# Designing an antibody against a YdhG-like protein

A tyrosine on a loop is the signature residue of this site on a YdhG-like domain-containing protein. Around it lie strands carrying other aromatic side chains and several arginines. The binder is an antibody Fv. All structures and binding outcomes here are computed, and none comes from an experiment.

Target: MDSVQEYIDAIAPGHRSLFDRVSGLILEEFPQASVALSYGMPTYRVEKRRLHVGVWQHGVSIYGWGTDRDGGFSSRHPTLISGKATIRLRSKDTAVVTDDELRALIRAALRA

Starting design: VH: EVTLKESGPALVKPTQTLTLTCTFSGFSFDDGGVQVGWIRQPPGKALEWLANIMSDDRKRYNPSLKNRLTISKDTSKNQVVLTMTNMDPVDTATYYCARRTIIEEEVWGQGTMVTVSS VL: DIQMTQSPSSLSASVGDRVTITCLASEDIQYDLAWYQQKPGKAPKLLIYAADDLESGVPSRFSGSGSGTDYTLTISSLQPEDFATYYCQQDYSNNYTFGGGTKVEIK

Modelled complex:
Amino acid sequence: MDSVQEYIDAIAPGHRSLFDRVSGLILEEFPQASVALSYGMPTYRVEKRRLHVGVWQHGVSIYGWGTDRDGGFSSRHPTLISGKATIRLRSKDTAVVTDDELRALIRAALRA
Amino acid sequence: EVTLKESGPALVKPTQTLTLTCTFSGFSFDDGGVQVGWIRQPPGKALEWLANIMSDDRKRYNPSLKNRLTISKDTSKNQVVLTMTNMDPVDTATYYCARRTIIEEEVWGQGTMVTVSS
Amino acid sequence: DIQMTQSPSSLSASVGDRVTITCLASEDIQYDLAWYQQKPGKAPKLLIYAADDLESGVPSRFSGSGSGTDYTLTISSLQPEDFATYYCQQDYSNNYTFGGGTKVEIK
């Protein structure tokens, strides 16, 4: 059995605070979002919209926004984009992205 | 370009173990959110999902076949391997591997026909 | 374990017709439903994911809808190249079940 809490409890200590920052901002913006594992990681759902948040080798990855639904994040931070539309945040360089920028991304991704 | 190709025997005798290899290129399991799965289709019949393996090595199996299936990956060889034990003529099918991600195009292999007969 | 009941099992329609295929899940799958098209001798092709999102390169005449347990694929104006078998699949649970398929024949 794989639960969201089991995933979170297993996050490496070096990435846990960044994960909690992103997760906390999502739940502050959308308190009624449901959370379940999807594609092996915590997935936040608001109606038909979803945002996947997982841990990668150097930090936290964010997936699931549609084309043009990132609140300008990719334009401001092109070096944090991997592949088609994966945001890869680095735990050793968290100040580069502000909470306001993350909130803008979250709102653009999950707002109907 | 993402590609996947199934390989393995075209003919298997009843009771033998089938081993199928999915060799892929154009993506890596190092990226989170990647799944590779196996699906089969008996001639003229519906698709049946068999198993998936995820980036973090978690595995999911069709419950009706769980005792017969093993899925694994070798990321150094870009391969996913499916083993199915105790083959029977009803297992005759085309076997596909496919890659699914959260946001990228889903890509299927061409499939490989496996016939199970004496 | 989630069963997917797809209907009809087959249908015949003319070019230009609106075609509707339904998929019923045995429990709420929260929009985690995909639609596939398969032509004879070919691997399946994903058309729609997340109930109503079109895969890249899929014509806009295809659309998905539904929620909870009831989902629908619609082809708004059937074209000759849409002759195929269509499958739904849920990817909500740990058992990614397909529906039984719907064969669409062009008159």
């Amino acid at each position: 059995m794989d639960s969201v809490q089991e995933y979170i409890d297993a996050i490496a200590p070096g990435h846990r605070s960044l994960f909690d920052r992103v997760s906390g901002l999502i739940l502050e913006e959308f308190p009624q979002a449901s959370v379940a594992l999807s594609y092996g990681m915590p997935t936040y759902r608001v109606e038909k919209r979803r945002l996947h948040v997982g841990v990668w080798q150097h930090g936290v990855s964010i997936y699931g926004w549609g084309t043009d639904r990132d609140g300008g994040f990719s334009s401001r931070h092109p070096t944090l984009i991997s592949g088609k539309a994966t945001i890869r945040l680095r735990s050793k360089d968290t100040a580069v992205v502000t909470d306001d920028e993350l909130r803008a991304l979250i709102r653009a991704a999950l707002r109907a | 370009e993402v590609t996947l190709k199934e390989s393995g025997p075209a003919l298997v005798k009843p009771t033998q173990t089938l081993t199928l290899t999915c060799t892929f290129s154009g993506f890596s399991f190092d990226d989170g959110g990647v799944q590779v799965g196996w699906i089969r289709q008996p001639p003229g019949k519906a698709l049946e999902w068999l198993a998936n393996i995820m980036s973090d090595d978690r595995k999911r199996y069709n419950p009706s076949l769980k005792n017969r299936l093993t899925i694994s990956k070798d990321t150094s060889k870009n391969q996913v391997v499916l083993t199915m034990t105790n083959m029977d003529p009803v297992d005759t099918a085309t076997y596909y591997c496919a890659r699914r991600t959260i946001i990228e195009e889903e890509v299927w292999g061409q499939g490989t026909m496996v016939t199970v007969s004496s | 374990d989630i069963q997917m009941t797809q209907s009809p099992s087959s249908l015949s329609a003319s070019v230009g017709d609106r075609v509707t295929i339904t998929c019923l899940a045995s429990e709420d799958i929260q929009y985690d439903l995909a639609w596939y098209q398969q032509k004879p001798g070919k691997a399946p092709k994903l058309l729609i994911y997340a109930a109503d999102d079109l895969e890249s390169g899929v014509p806009s005449r295809f659309s998905g809808s539904g929620s909870g347990t009831d989902y629908t694929l619609t082809i708004s104006s059937l074209q000759p190249e849409d002759f195929a078998t269509y499958y739904c699949q849920q990817d909500y649970s740990n058992n990614y079940t397909f529906g039984g398929g719907t064969k669409v024949e062009i008159k």

The prefixes H: and L: mark the antibody's heavy and light chains, each numbered sequentially. Target residues have no prefix.

In the starting design, our first lead, H:Q35, H:R100, H:T101 and H:I102 surround that tyrosine, Y39. H:D31 pairs with R88, while the light chain faces a basic patch formed by R45, K48 and R50.

## Around Y39 and G40

What does H:D31Q/H:R58S/L:Y31D do to the starting design?

Prediction: The mutant ranks far worse and is dropped. It removes the CDR-H1 charge paired with R88, the CDR-H2 arginine hydrogen-bonded to the G40 backbone, and the CDR-L1 ring lying against E47 and K48. No reliable pose emerges, and the blame cannot be divided among the mutations.

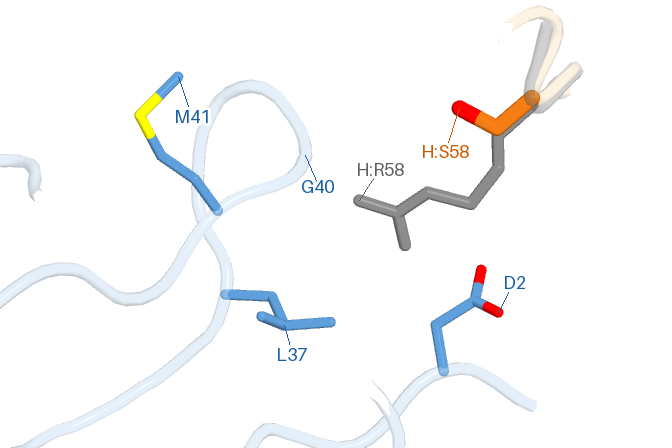
H:R58S near L37, G40 and M41, with the mutant laid onto the earlier pose (old side chain gray, new one orange, target residues blue). The close-ups each come from a single predicted structure, whose polar contacts are dashed; the description keeps to bonds found in a majority of the models.

How does H:G33D/H:R58E/H:I102Y fare?

Prediction: It is disfavored by the calculation. In the current lead, H:I102 of CDR-H3 nestles among Y39, M41, H52 and Y63, with H:G33 at the edge of that cluster and H:R58 on G40. A larger ring or a new charge may fit poorly here, but the mutant's pose is too uncertain to tell.

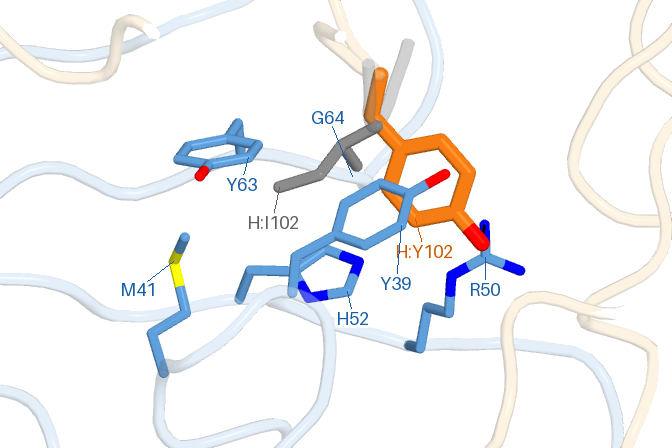
H:I102Y among Y39, M41, H52 and Y63.

What follows from H:R58G/H:I102L/H:I103F?

Prediction: The ranking hardly moves, so the current lead stays. Leucine keeps Y39, H52 and Y63 but loses M41, while phenylalanine touches Y63 as well as A85. Glycine gives up the hold on G40. H:R58 therefore seems dispensable, unless the other mutations offset its loss.

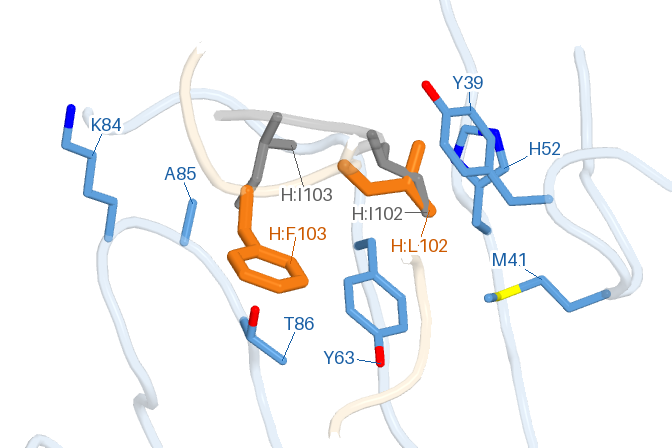
H:I102L/H:I103F with Y39, H52, Y63 and A85.

And H:R100K/H:I102L, both in CDR-H3?

Prediction: This mutant ranks about the same and is not kept. Lysine lies against Y39 as arginine did, and leucine again meets Y39, H52 and Y63. Both positions appear to accept a chemically similar side chain.

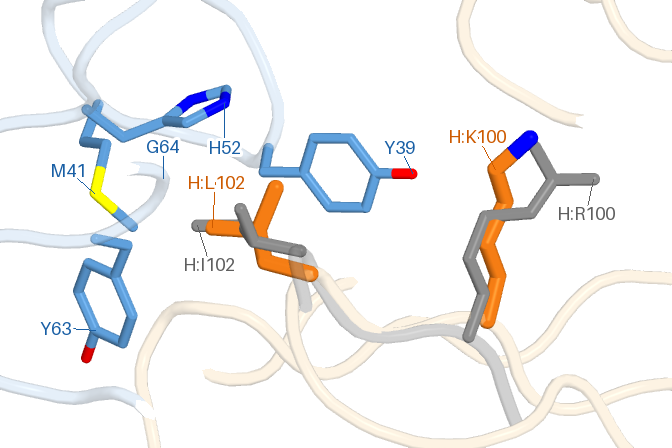
H:R100K/H:I102L with Y39, M41, H52 and Y63.

## The basic patch and the A85 edge

Where does H:M54H/L:D52E rank?

Prediction: About level with the current lead, which stays. In CDR-H2, methionine only grazed G40, whereas histidine rests on Y39. In CDR-L2, the longer acid keeps the salt bridge to K48 and also packs against it. The added contact brings no evident advantage.

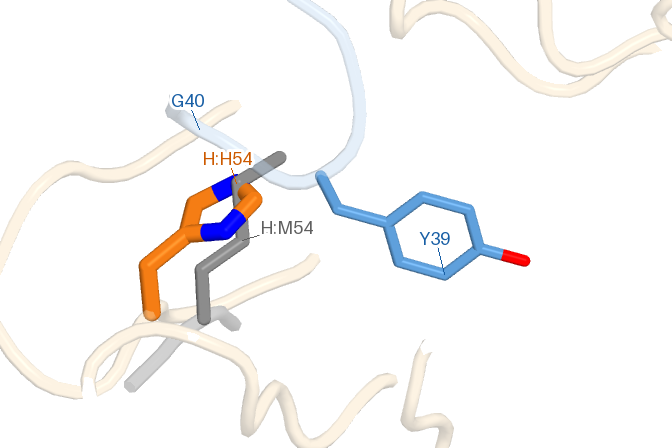
H:M54H beside Y39 and G40.

What is the effect of H:R100K/L:Q30Y?

Prediction: The calculation has no clear preference, and the lead is unchanged. Lysine only brushes Y39 this time. The CDR-L1 tyrosine is as marginal to R45 as the glutamine was, although L:Y92 now packs there.

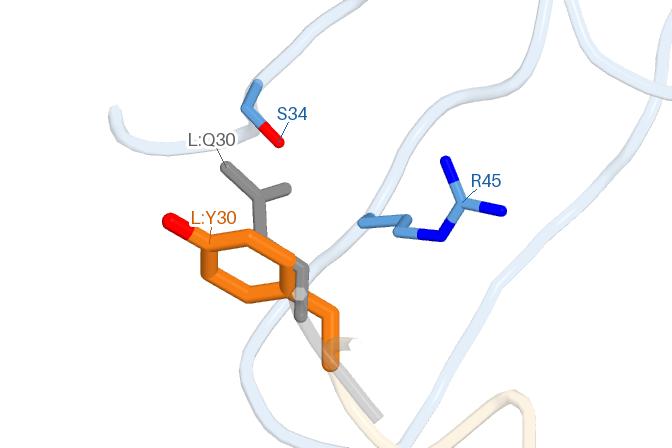
L:Q30Y near S34 and R45.

What does H:I103F do alone?

Prediction: It ranks much the same and is set aside. Isoleucine rested on A85. In a shifted pose, phenylalanine meets M41, Y63 and T86, and its backbone hydrogen-bonds to that of K84. Meanwhile H:Q35 leaves Y39 and H:G32 loses its bond to Y63, so gains and losses may cancel.

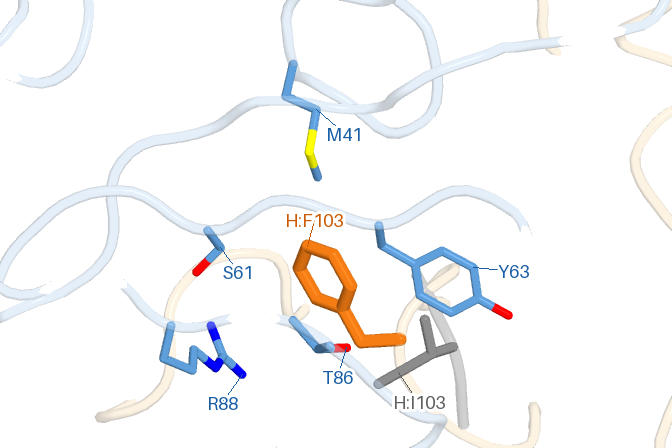
H:I103F near M41, Y63 and T86, with the old binder laid onto the new pose.

How does H:E104D/L:D52R compare?

Prediction: It is roughly neutral, leaving the current lead in place. Arginine gives up the K48 salt bridge and brings positive charge close to K48 and R49, yet it packs against K48 and hydrogen-bonds to its backbone. In CDR-H3, the shortened acid trades a faint touch on K84 for a bond to the A85 backbone. These contacts may compensate for the repulsion.

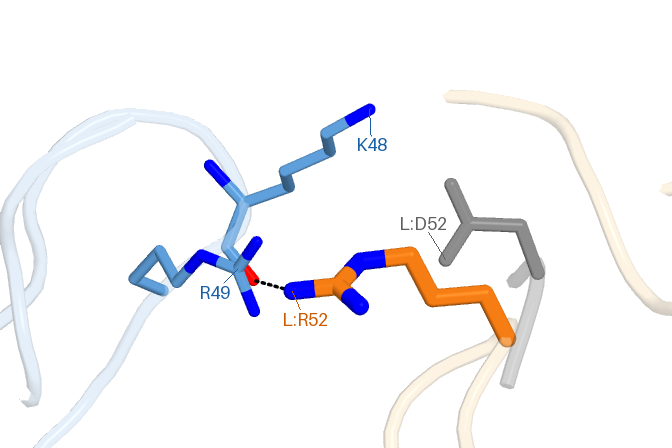
L:D52R beside K48 and R49.

What happens when L:D32E lengthens an acid in CDR-L1?

Prediction: The rank is essentially unchanged, and aspartate stays. It pairs with R45 and R50, whereas glutamate pairs only with R45. The patch seems forgiving about the acid's reach.

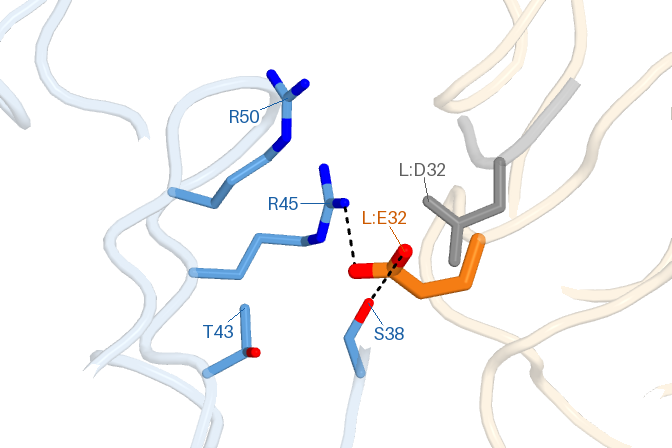
L:D32E with S38, T43, R45 and R50.

## From G40 across to R88

What comes of H:D56N/L:S93N?

Prediction: The mutant ranks better and becomes the current lead. In CDR-H2, aspartate scarcely reached G40, but asparagine hydrogen-bonds to its backbone and rests on the target's W56. An amide can donate a hydrogen bond where a carboxylate cannot, which may suit this loop. Nearby, H:M54 and H:S55 gain packing, while H:R58 loses its bond to G40. L:N93 in CDR-L3 only skims M1, A36 and L37, where serine had no stable contact, but neither mutation is tested alone.

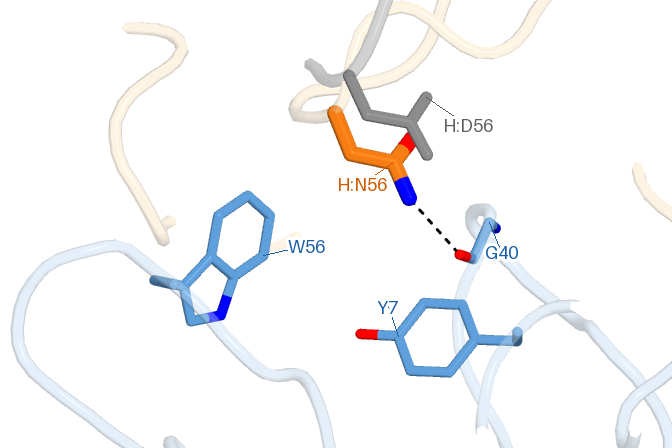
H:D56N with the target's Y7, G40 and W56.

How does H:D31I/L:Y31D fare against this lead?

Prediction: It is strongly disfavored. Isoleucine still touches R88 but loses the salt bridge and the backbone bond to Y63, and H:N56 loses its bond to G40. L:D31 gains a salt bridge to K48 in place of the ring's packing on E47 and K48. Changing these same positions also went badly earlier, suggesting that at least one of the original side chains matters.

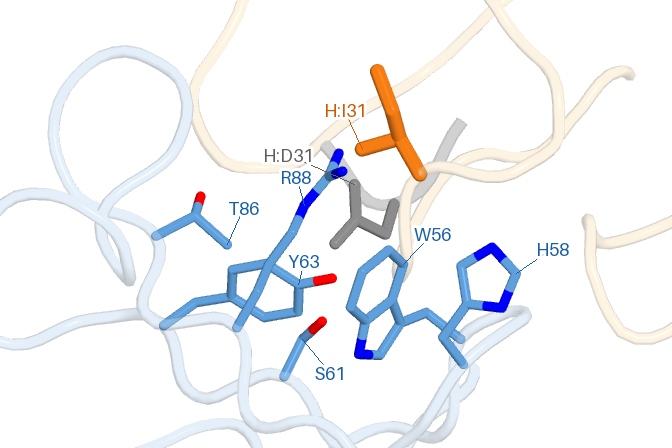
H:D31I near Y63, T86 and R88.

What about L:Q30Y/L:D32E together?

Prediction: They rank about even with the current lead and are not adopted. Tyrosine, like glutamine, stays at the fringe of R45. Glutamate this time preserves the pairing with R45 and R50, again suggesting that either acid serves.

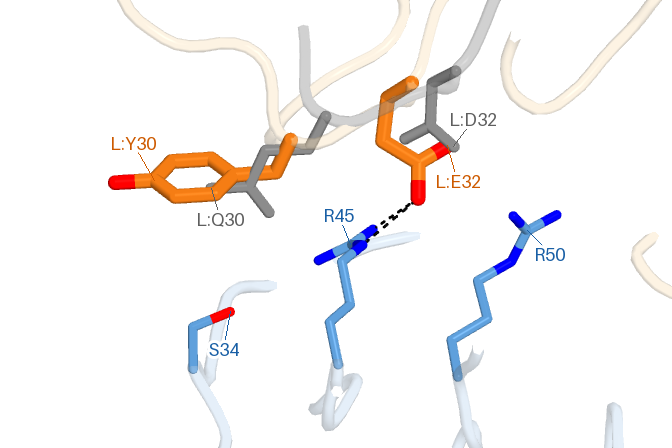
L:Q30Y/L:D32E with S34, R45 and R50.

How do the aromatic mutations H:D31Y/H:G33Y/L:A50W rank?

Prediction: Worse, so the current lead stands. H:Y33 reaches M41 and L:W50 spreads over R45, R50 and H52, where the small originals made only glancing contact. H:Y31 touches R88 without a salt bridge. The pose shifts, and H:Q35 and H:M54 come off Y39. The added bulk may buy local packing at the expense of the overall fit.

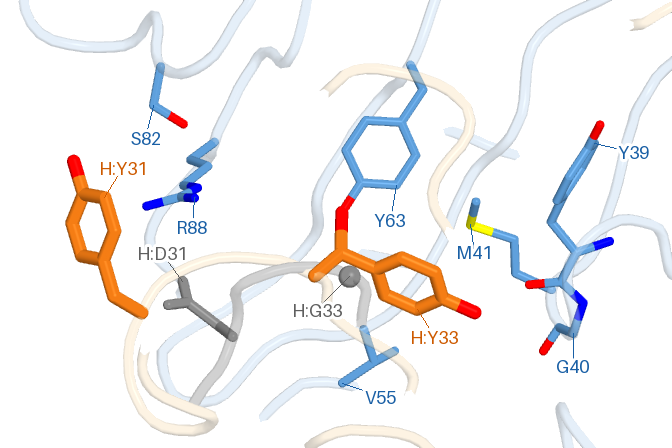
H:D31Y/H:G33Y near Y39, M41, Y63 and R88, with the old binder laid onto the new pose.

What results from H:I102G/L:Q30G/L:N93I?

Prediction: The calculation disfavors it by a wide margin. Glycine abandons the packing among Y39, M41, H52 and Y63, keeping only a trace of contact with Y63, and the antibody shifts. L:G30 gains a backbone bond to R45, while L:I93 remains peripheral near L37. The vacated aromatic cluster is the likeliest cause, though that mutation is not isolated.

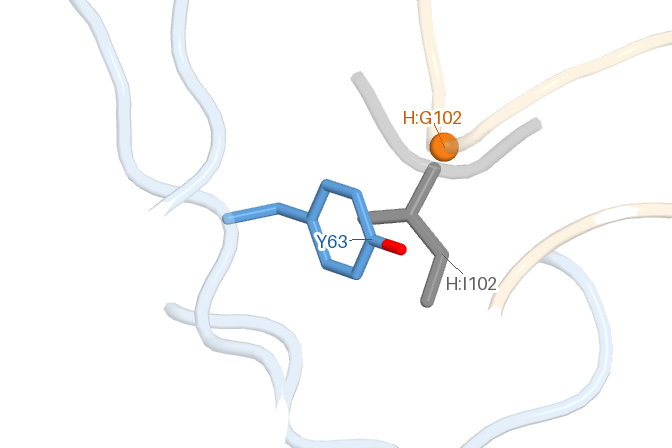
H:I102G beside Y63, with the old binder laid onto the new pose.

## The backbone from L37 to G40

What does L:N94D do in CDR-L3?

Prediction: It is favored by the calculation and carried forward. Asparagine touched S38 and hydrogen-bonded to the Y39 backbone. Aspartate keeps these contacts, adds a bond to the G40 backbone, and lies against L37, pairing with it backbone to backbone. This mutation earns the credit alone, plausibly because a carboxylate is well suited to accepting hydrogen bonds from neighboring backbone NH groups.

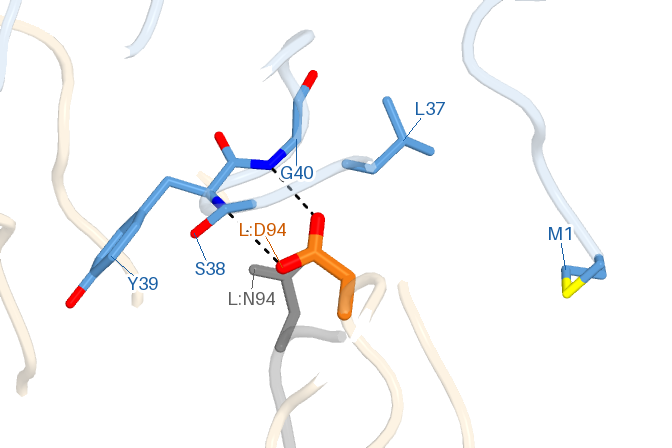
L:N94D along L37, S38, Y39 and G40.

Where does H:Q35E/H:R60A/H:T101D land?

Prediction: It ranks better and takes over as the current lead. H:E35 still rests on Y39, and H:D101 retains the backbone bond to it. Alanine removes a CDR-H2 salt bridge to D2, and H:R58 loses its own bridge to D2. Elsewhere, H:M54 gains contact with G40 and L:N93 bonds to S3. The contacts do not clearly explain the gain. Each mutation makes the antibody more negative, which may suit this basic site.

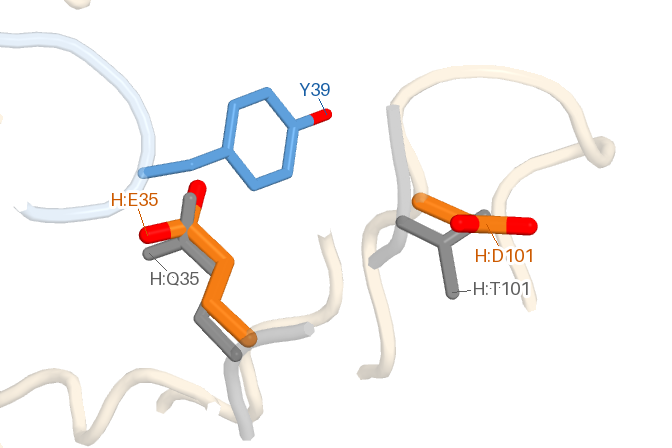
H:Q35E/H:T101D around Y39.

What is the outcome of H:V34Y/L:Q30T/L:D94E?

Prediction: The mutant ranks worse and is rejected. Glutamate still touches L37 but loses the hydrogen bonds to L37, Y39 and G40, perhaps because it is too long for that niche. Threonine loses the bonds that L:Q30 makes to S34 and R50 in the current lead, so it may share the blame. H:Y34, like valine, hardly reaches Y39.

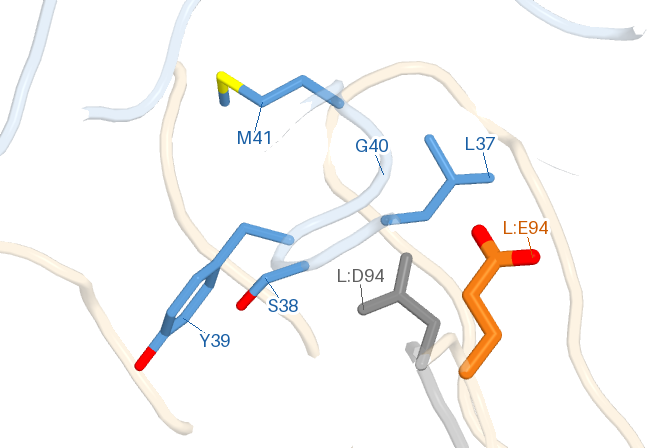
L:D94E along L37, S38, Y39 and G40.

## The whole interface

The best design carries H:Q35E/H:D56N/H:R60A/H:T101D/L:S93N/L:N94D. It ranks far better than the start, and its interface is predicted with confidence.

Final design: VH: EVTLKESGPALVKPTQTLTLTCTFSGFSFDDGGVEVGWIRQPPGKALEWLANIMSNDRKAYNPSLKNRLTISKDTSKNQVVLTMTNMDPVDTATYYCARRDIIEEEVWGQGTMVTVSS VL: DIQMTQSPSSLSASVGDRVTITCLASEDIQYDLAWYQQKPGKAPKLLIYAADDLESGVPSRFSGSGSGTDYTLTISSLQPEDFATYYCQQDYNDNYTFGGGTKVEIK

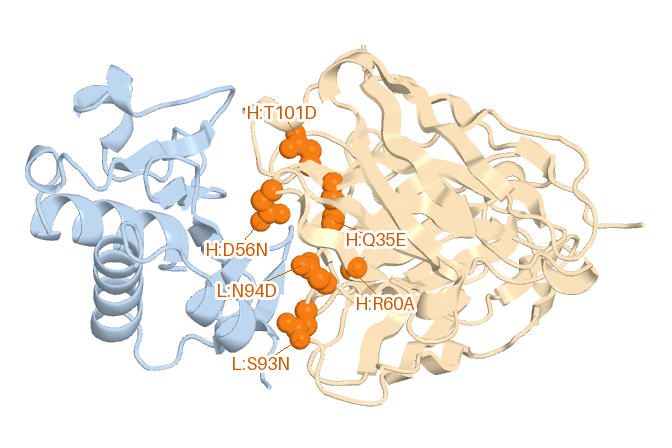
The final complex, with the target pale blue, the antibody pale orange and side chains that differ from the start as orange spheres.

The predictions favor a binder that surrounds Y39 and offers short polar side chains to the backbone from L37 to G40. Aspartate at L:94 has the clearest support. Asparagines at H:56 and L:93 are favored as a pair, and H:E35, H:A60 and H:D101 as a group.

The cluster of Y39, H52 and Y63 appears to want a branched aliphatic side chain at H:102, either isoleucine or leucine. At the basic patch, either acid serves at L:32, while L:52 is more permissive. The predictions also favor keeping H:D31 and L:Y31, although their roles are not separated, and in the final model H:D31 bonds through its backbone to T86 rather than pairing with R88.

The mutations to avoid, all judged in combination with others, are glycine or tyrosine at H:102, aspartate or tyrosine at H:33, tryptophan at L:50, aspartate at L:31 and glutamate at L:94. An extra ring or salt bridge does not reliably improve predicted binding, and the favored designs keep a close fit around Y39 and its neighboring backbone.